# Nanobody substitutions against the Dyadobacter copper chaperone CopZ

Target, CopZ (possibly a single domain of the protein): MQTQFQENKHVLVFKTNLHHRDMKKIEPVLNAETKIIRWNVDLTDIDNVLRIESNVPHTDHVIQILNSEGFICEELID

Starting nanobody, numbered sequentially along the chain: QVQLQESGGGLVQAGGSLRLSCAASGSTSGINIMGWYRQAPGKEREFVAGINRGGGASYADSVKGRFTISRDNDTVYLQMNSLKPEDTAVYYCAAKEYIGPGSGEVEIYWGQGTQVTVSS

Folding the sequences together gives this model.
Amino acid sequence: MQTQFQENKHVLVFKTNLHHRDMKKIEPVLNAETKIIRWNVDLTDIDNVLRIESNVPHTDHVIQILNSEGFICEELID
Amino acid sequence: QVQLQESGGGLVQAGGSLRLSCAASGSTSGINIMGWYRQAPGKEREFVAGINRGGGASYADSVKGRFTISRDNDTVYLQMNSLKPEDTAVYYCAAKEYIGPGSGEVEIYWGQGTQVTVSS
């Protein structure tokens, strides 16, 4: 039996100032975070949106990760 | 291409301890994070604990201070102490592999589950 299904996940969405060149910098720190299930960045969006599927509902750890790497990261409400 | 085998579940009295194990086999070199989820009857599957290859670990608030996740290569363990009836659930091992460079896309593998029953 094998399933790819995730239940009880939280979708967290952030406005950032990320660019294509920054992916190499954020990838290792996001990939190491055990609270993150998966992530993606939409650089075609004017807000450079970081989307996190998270094991926990809290946003502070994501904001801290990006801020510690020198990036703006603000919860995108709406 | 990755198989997960859980063991260590069972029936235990409240206040007791159990240790779960999960061994990954197959194409395991890309597995980045391993962890445990649980599902009680009538409830959604919830995160319990996760650990990366460097030993960094996270826990659900409901188990902090009572459960400890550890990892030895492709085997992950969950030491469960001070067990409560509320911990009764099927516990599932999960393993995660990031599959896209520069993106957060993943493949997630799941075990069959092991029953933990905590009696009062």

All structures were modelled, and whether a substitution strengthened, weakened or maintained binding was decided by computation, not measurement.

## I51Q

Ile51, in the nanobody's CDR2, only grazed the target's Thr34. Glutamine left predicted affinity about level, and the starting design remained the parent sequence. Gln51 was just as marginal a contact, so its polarity probably mattered little.

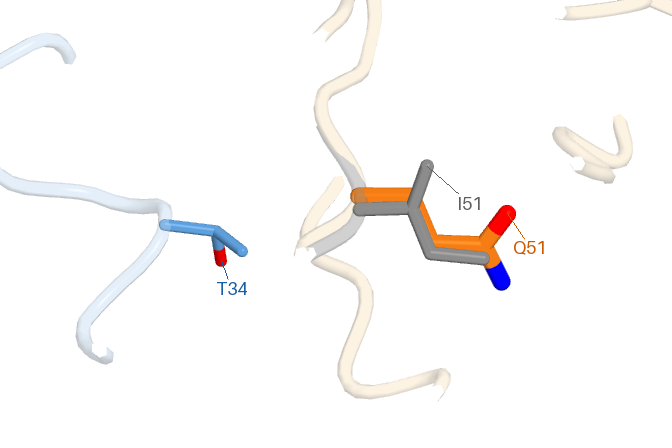
I51Q near the target's Thr34, with the old side chain gray, the new one orange and target residues blue. Throughout, dashed lines are the polar contacts of just the one model drawn; only those that persist from model to model count as bonds in the text.

## G104S

Gly104 in CDR3 made a backbone-to-backbone hydrogen bond with the target's Trp39. Predicted binding was far weaker with serine, which was dropped. Ser104 lost that bond and rested against target Asn40. The nanobody's Ser103 gained a hydrogen bond to target Asn31, but its Gly102 lost one to target Glu27. The loop may need a backbone shape that glycine adopts most easily.

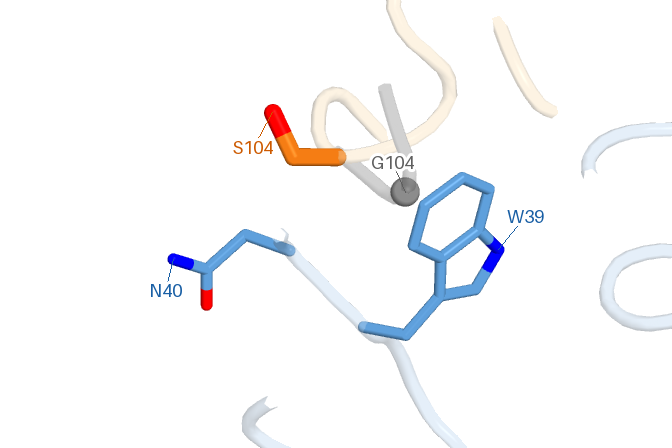
G104S with the target's Trp39 and Asn40.

## I33L

Ile33 in CDR1 packed against the target's Thr34. The leucine design was expected to be a weaker binder and was set aside. Leu33 still packed against that threonine, so the contacts did not explain the loss.

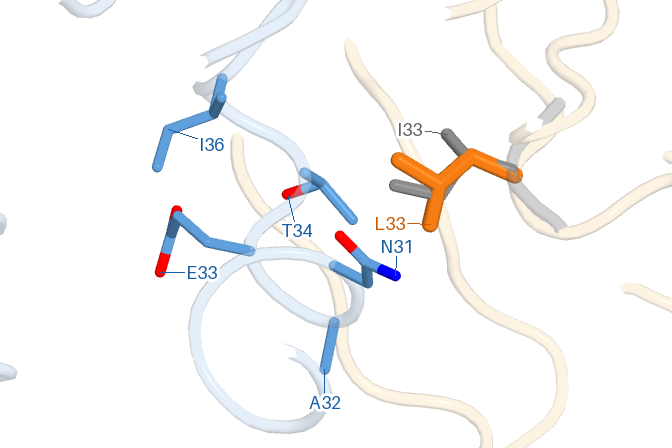
I33L with the target's Asn31 to Thr34 and Ile36.

## G56E

Gly56 in CDR2 lay at the fringe of the target's Thr34. Predicted affinity hardly moved with glutamate, and the parent stayed. Glu56 only brushed target Ala32 and Thr34, probably leaving its charge in solvent.

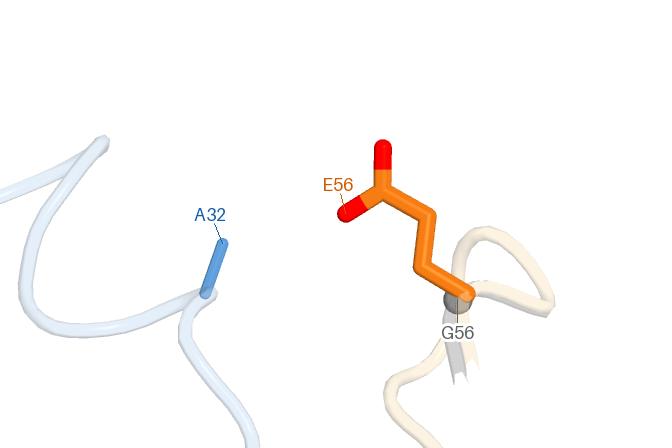
G56E with the target's Ala32.

## E105D

Glu105 in CDR3 made glancing contact with the target's Arg38 and Trp39. Aspartate gave similar predicted binding and was not adopted. The shorter acid only skimmed Trp39, and neither acid formed a salt bridge with Arg38.

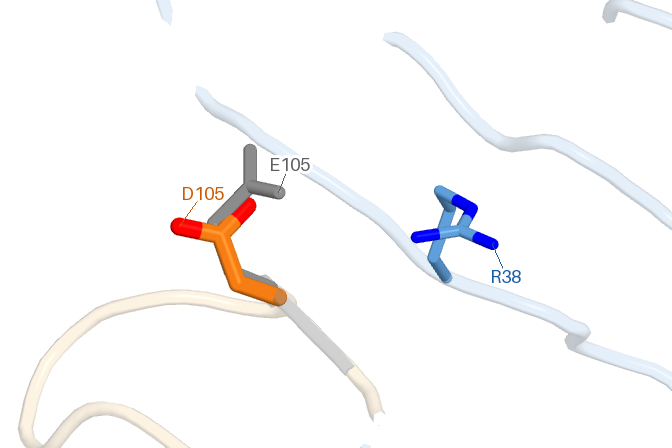
E105D with the target's Arg38.

## G50T

Gly50 in CDR2 scarcely reached the target's Thr34. Threonine was predicted to strengthen binding, and this design became the parent sequence. Thr50 hydrogen-bonded to the backbone of Thr34, a likely source of the gain, since glycine has no side chain to offer.

Elsewhere, the nanobody's Arg45 gained a backbone hydrogen bond to target Asn8. Its Ser58 shifted its packing from target Lys35 to Thr34, while its Ile33 eased away from Thr34.

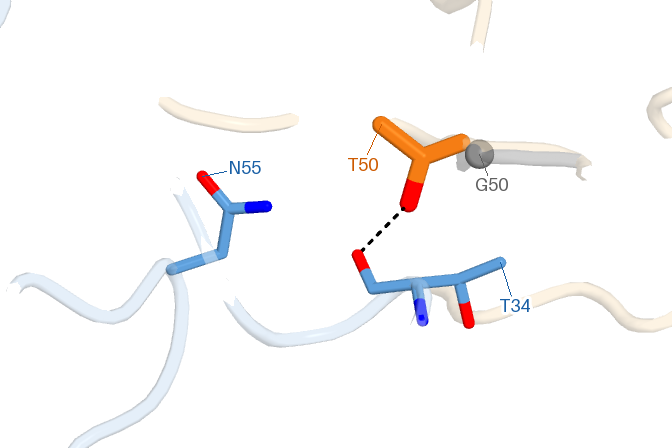
G50T with the target's Thr34 and Asn55.

## Y98N

Tyr98 in CDR3 packed against the target's Asn31 and Trp39. With asparagine, predicted affinity was essentially unchanged, so the parent kept tyrosine. Asn98 retained only the Asn31 packing. The nanobody's Val106 gained a backbone hydrogen bond to target Arg38 and its Ile33 settled against target Ala32, perhaps offsetting this and lost framework contacts with target Glu7 and Asn8.

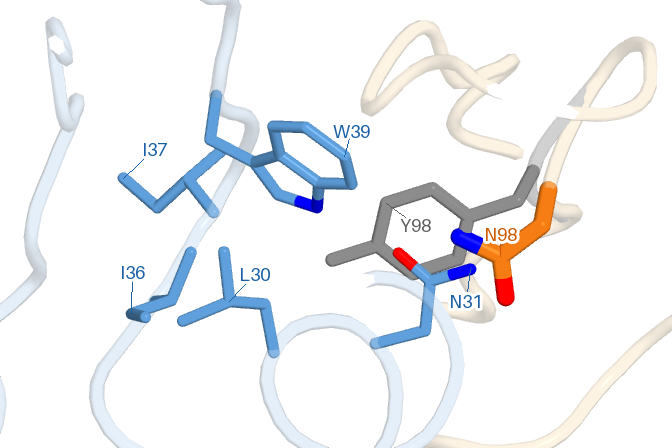
Y98N with the target's Leu30, Asn31, Ile36, Ile37 and Trp39.

## I33V

In the current parent, the nanobody's Ile33 lightly touched the target from Asn31 to Thr34. Predicted affinity was lower with valine, which was discarded. Val33 made the same light contacts, though the nanobody's Arg45 lost its bond to target Asn8. Since leucine also fell short, isoleucine's particular shape may matter here.

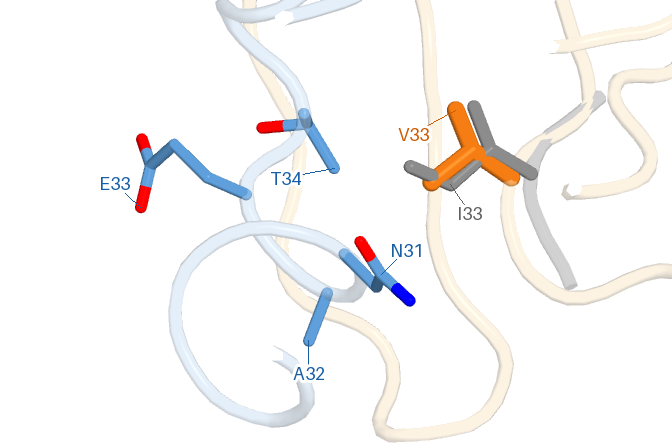
I33V with the target's Asn31, Ala32, Glu33 and Thr34.

## G100I

Gly100 in CDR3 just brushed the target's Glu27. Isoleucine was predicted to weaken binding sharply and was not kept. The complex could not be modelled reliably, but a bulky, branched residue may have disturbed the bend of the loop.

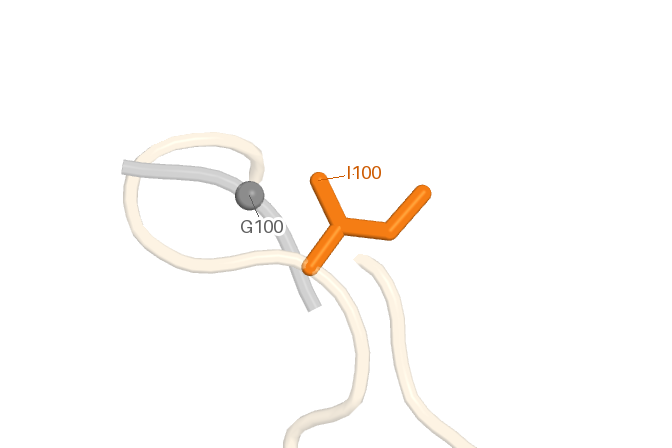
G100I in the nanobody's CDR3.

## K96F

Lys96 in CDR3 hydrogen-bonded to the backbone of the target's Ile36 and Ile37 and packed against Ile37. The phenylalanine design was expected to be a much weaker binder, so lysine stayed. No dependable binding arrangement emerged. A phenyl ring cannot donate hydrogen bonds to backbone carbonyls as lysine's amino group does, which probably removed an anchor.

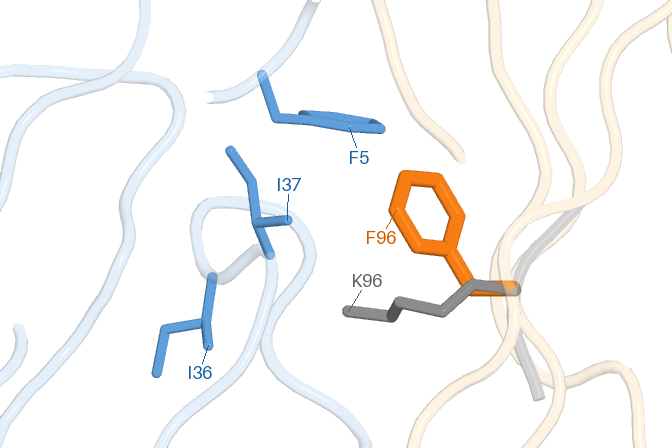
K96F overlaid on the parent structure, with the target's Phe5, Ile36 and Ile37.

## A57T

Ala57 in CDR2 had only a faint contact with the target's Thr34. Threonine made no appreciable difference to predicted binding and was not carried forward. Thr57 remained peripheral, while the nanobody's Ile33 gained packing against target Ala32 and its Glu44 lost packing against target Glu7.

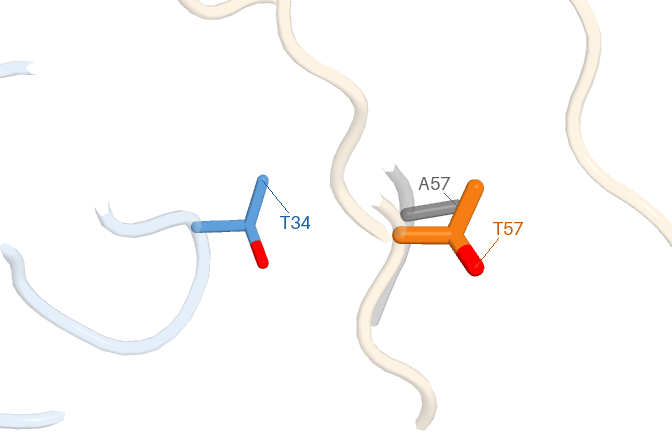
A57T with the target's Thr34.

## E105D with Thr50 present

In this parent, the nanobody's Glu105 grazed only the target's Trp39. Predicted affinity again held steady with aspartate, and glutamate was retained. Asp105 made the same slight contact, and some framework contacts with the target's N-terminal loop shifted or disappeared. The length of this acid seemed unimportant.

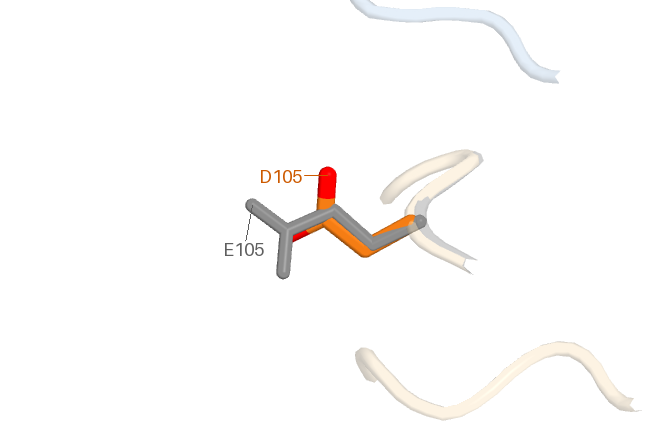
E105D in the nanobody's CDR3.

## I108R

Ile108 in CDR3 packed against the target's Phe5. Predicted affinity was higher with arginine, making this the new parent sequence. Arg108 formed a salt bridge with target Glu7 and packed against target Ile37, which apparently outweighed the nearby positive charge of target Arg38.

The framework may also have contributed. Its Arg45 now made backbone-to-backbone hydrogen bonds with target Gln6 and Asn8, and its Glu44 packed against Gln6.

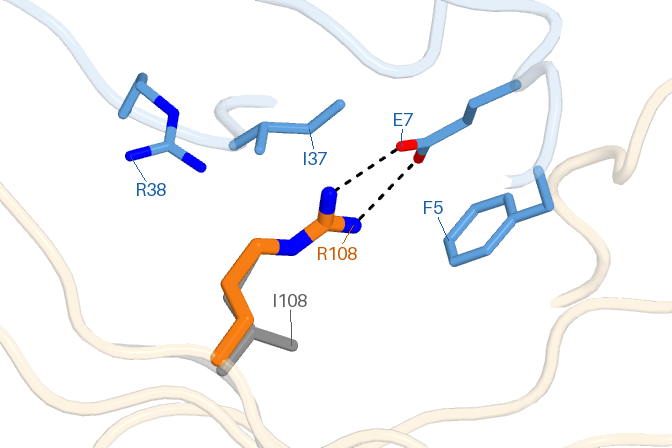
I108R with the target's Phe5, Glu7, Ile37 and Arg38.

## N32Y

Asn32 in CDR1 hydrogen-bonded to the backbone of the target's Asn31. Tyrosine made predicted binding far weaker and was rejected. The model gave no trustworthy placement on the target. The large ring probably could not fit where the small amide had made its bond.

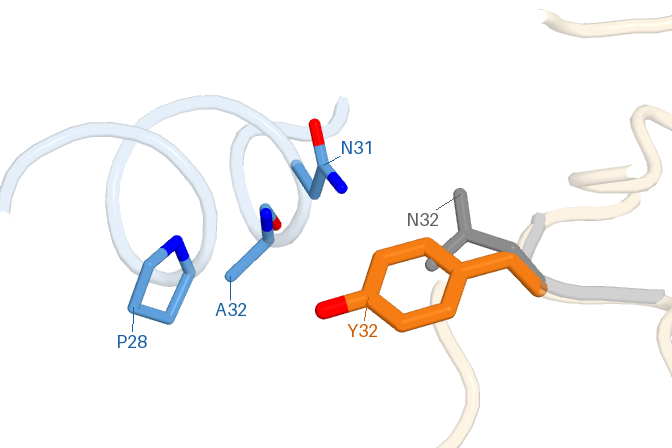
N32Y overlaid on the parent structure, with the target's Pro28, Asn31 and Ala32.

## E105F

The nanobody's Glu105 still only skimmed the target's Trp39. Predicted affinity was much lower with phenylalanine, leaving the parent unchanged. No reliable complex was obtained, and the old contact was too slight to explain the drop. Because aspartate was tolerated, the loop may need an acidic or at least polar residue here.

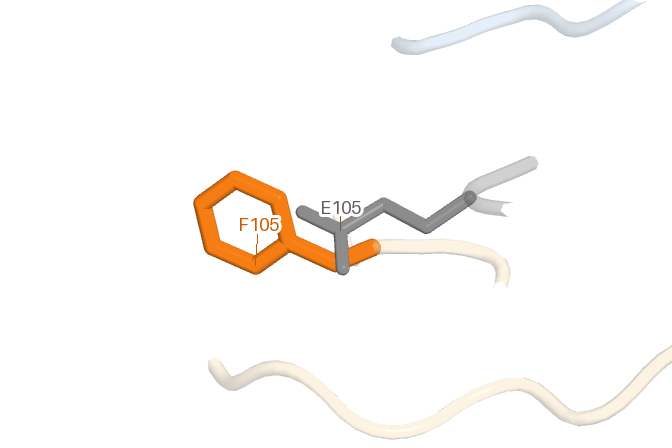
E105F in the nanobody's CDR3.

## A57T and P101S

Ala57 in CDR2 grazed the target's Thr34, and Pro101 in CDR3 grazed its Glu27. Together the substitutions left predicted binding much as before, and neither was adopted here. Thr57 and Ser101 kept the same marginal contacts, suggesting that the loop did not depend on proline's rigidity.

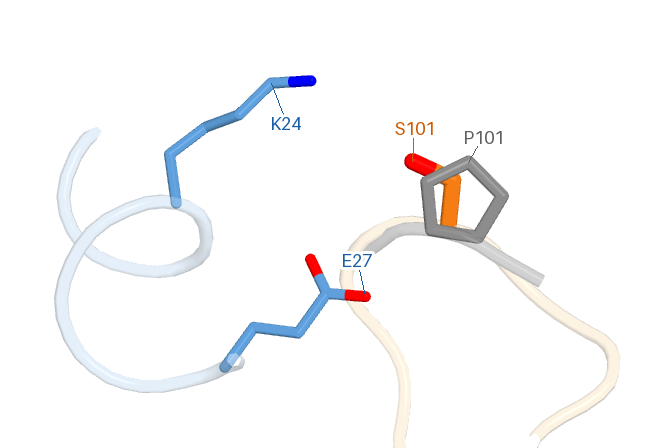
P101S with the target's Lys24 and Glu27.

## Y98N and P101S

In CDR3, Tyr98 packed against the target's Asn31 and Trp39, while Pro101 lightly touched its Glu27. This design was expected to be a stronger binder and became the parent sequence. Asn98 packed against Asn31, Ser101 stayed at the edge of Glu27, and the nanobody's Ile33 gained packing against target Ala32.

Neither substitution could be credited alone. Y98N had been neutral in an earlier parent, and P101S had been neutral alongside A57T. Together they may have let the loop settle better, though the contacts gave no clear explanation.

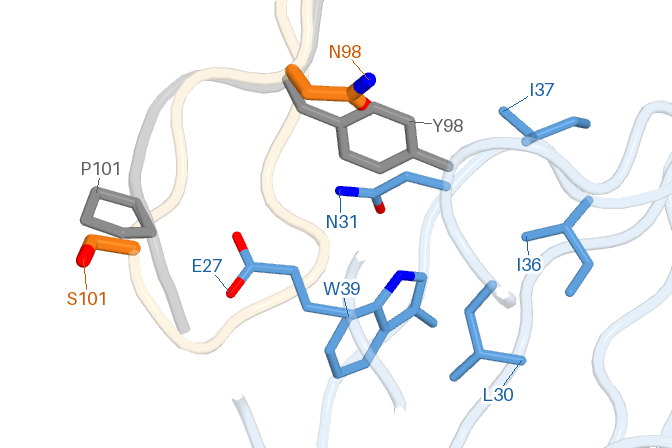
Y98N and P101S with the target's Glu27, Leu30, Asn31, Ile36, Ile37 and Trp39.

## R108L

The nanobody's Arg108 formed a salt bridge with the target's Glu7 and packed against its Ile37, close to its Arg38. Leucine was predicted to weaken binding, so arginine stayed. Leu108 hardly reached Ile37 or Arg38, and the nanobody's Glu44 lost its packing against target Asn8. Both isoleucine and leucine trailed arginine, suggesting that reach and positive charge were what counted.

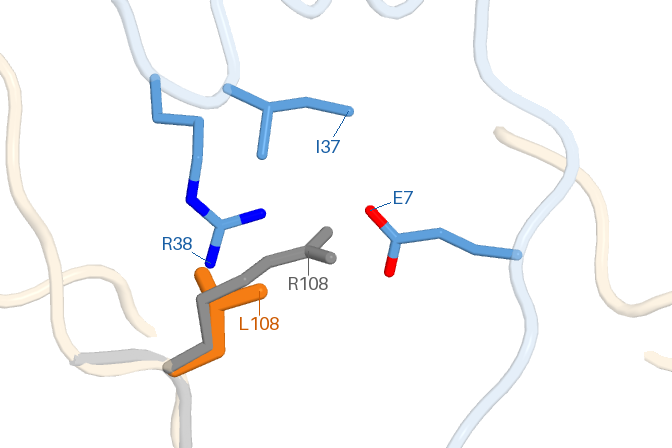
R108L with the target's Glu7, Ile37 and Arg38.

## Final design

The best design carried G50T, Y98N, P101S and I108R. Its predicted binding was far stronger than that of the starting nanobody, and its interface was modelled with confidence.

Final sequence: QVQLQESGGGLVQAGGSLRLSCAASGSTSGINIMGWYRQAPGKEREFVATINRGGGASYADSVKGRFTISRDNDTVYLQMNSLKPEDTAVYYCAAKENIGSGSGEVERYWGQGTQVTVSS

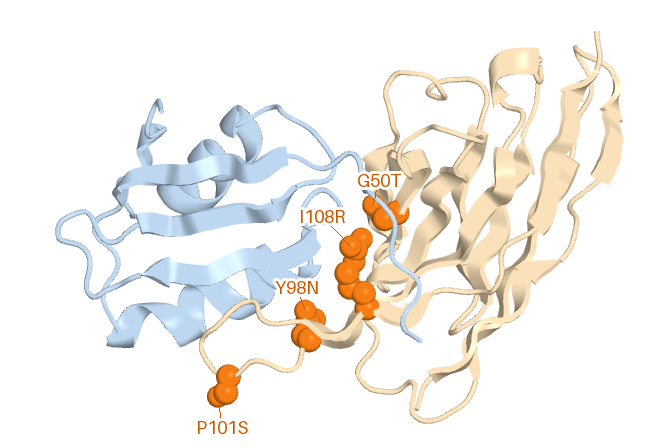
The final complex, with the target pale blue, the nanobody pale orange and the side chains that differ from the start as orange spheres.

## What the predictions favored against CopZ

The predictions favored hydrogen bonds to the target's backbone from Asn31 to Trp39. Polar nanobody side chains supplied most of them: Asn32 to target Asn31, Asn52 to Ala32, Thr50 to Thr34, and Lys96 to Ile36 and Ile37. Glycine suited position 104, where the nanobody's own backbone paired with target Trp39.

They also favored a long, positive side chain at nanobody position 108, reaching target Glu7, and isoleucine at 33, against target Ala32 and Thr34. Asn98 and Ser101 helped as a pair. The framework completed the interface, although these positions were never varied: Tyr37 and Phe47 met target Asn55, while Glu44, Arg45 and Trp110 lay along target Phe5 to Asn8.

The substitutions to avoid were aromatics at nanobody positions 32, 96 and 105, serine at 104, isoleucine at 100, leucine or valine at 33, and aliphatic residues in place of Arg108. Positions 51, 56 and 57 tolerated the changes tried but offered no predicted gain.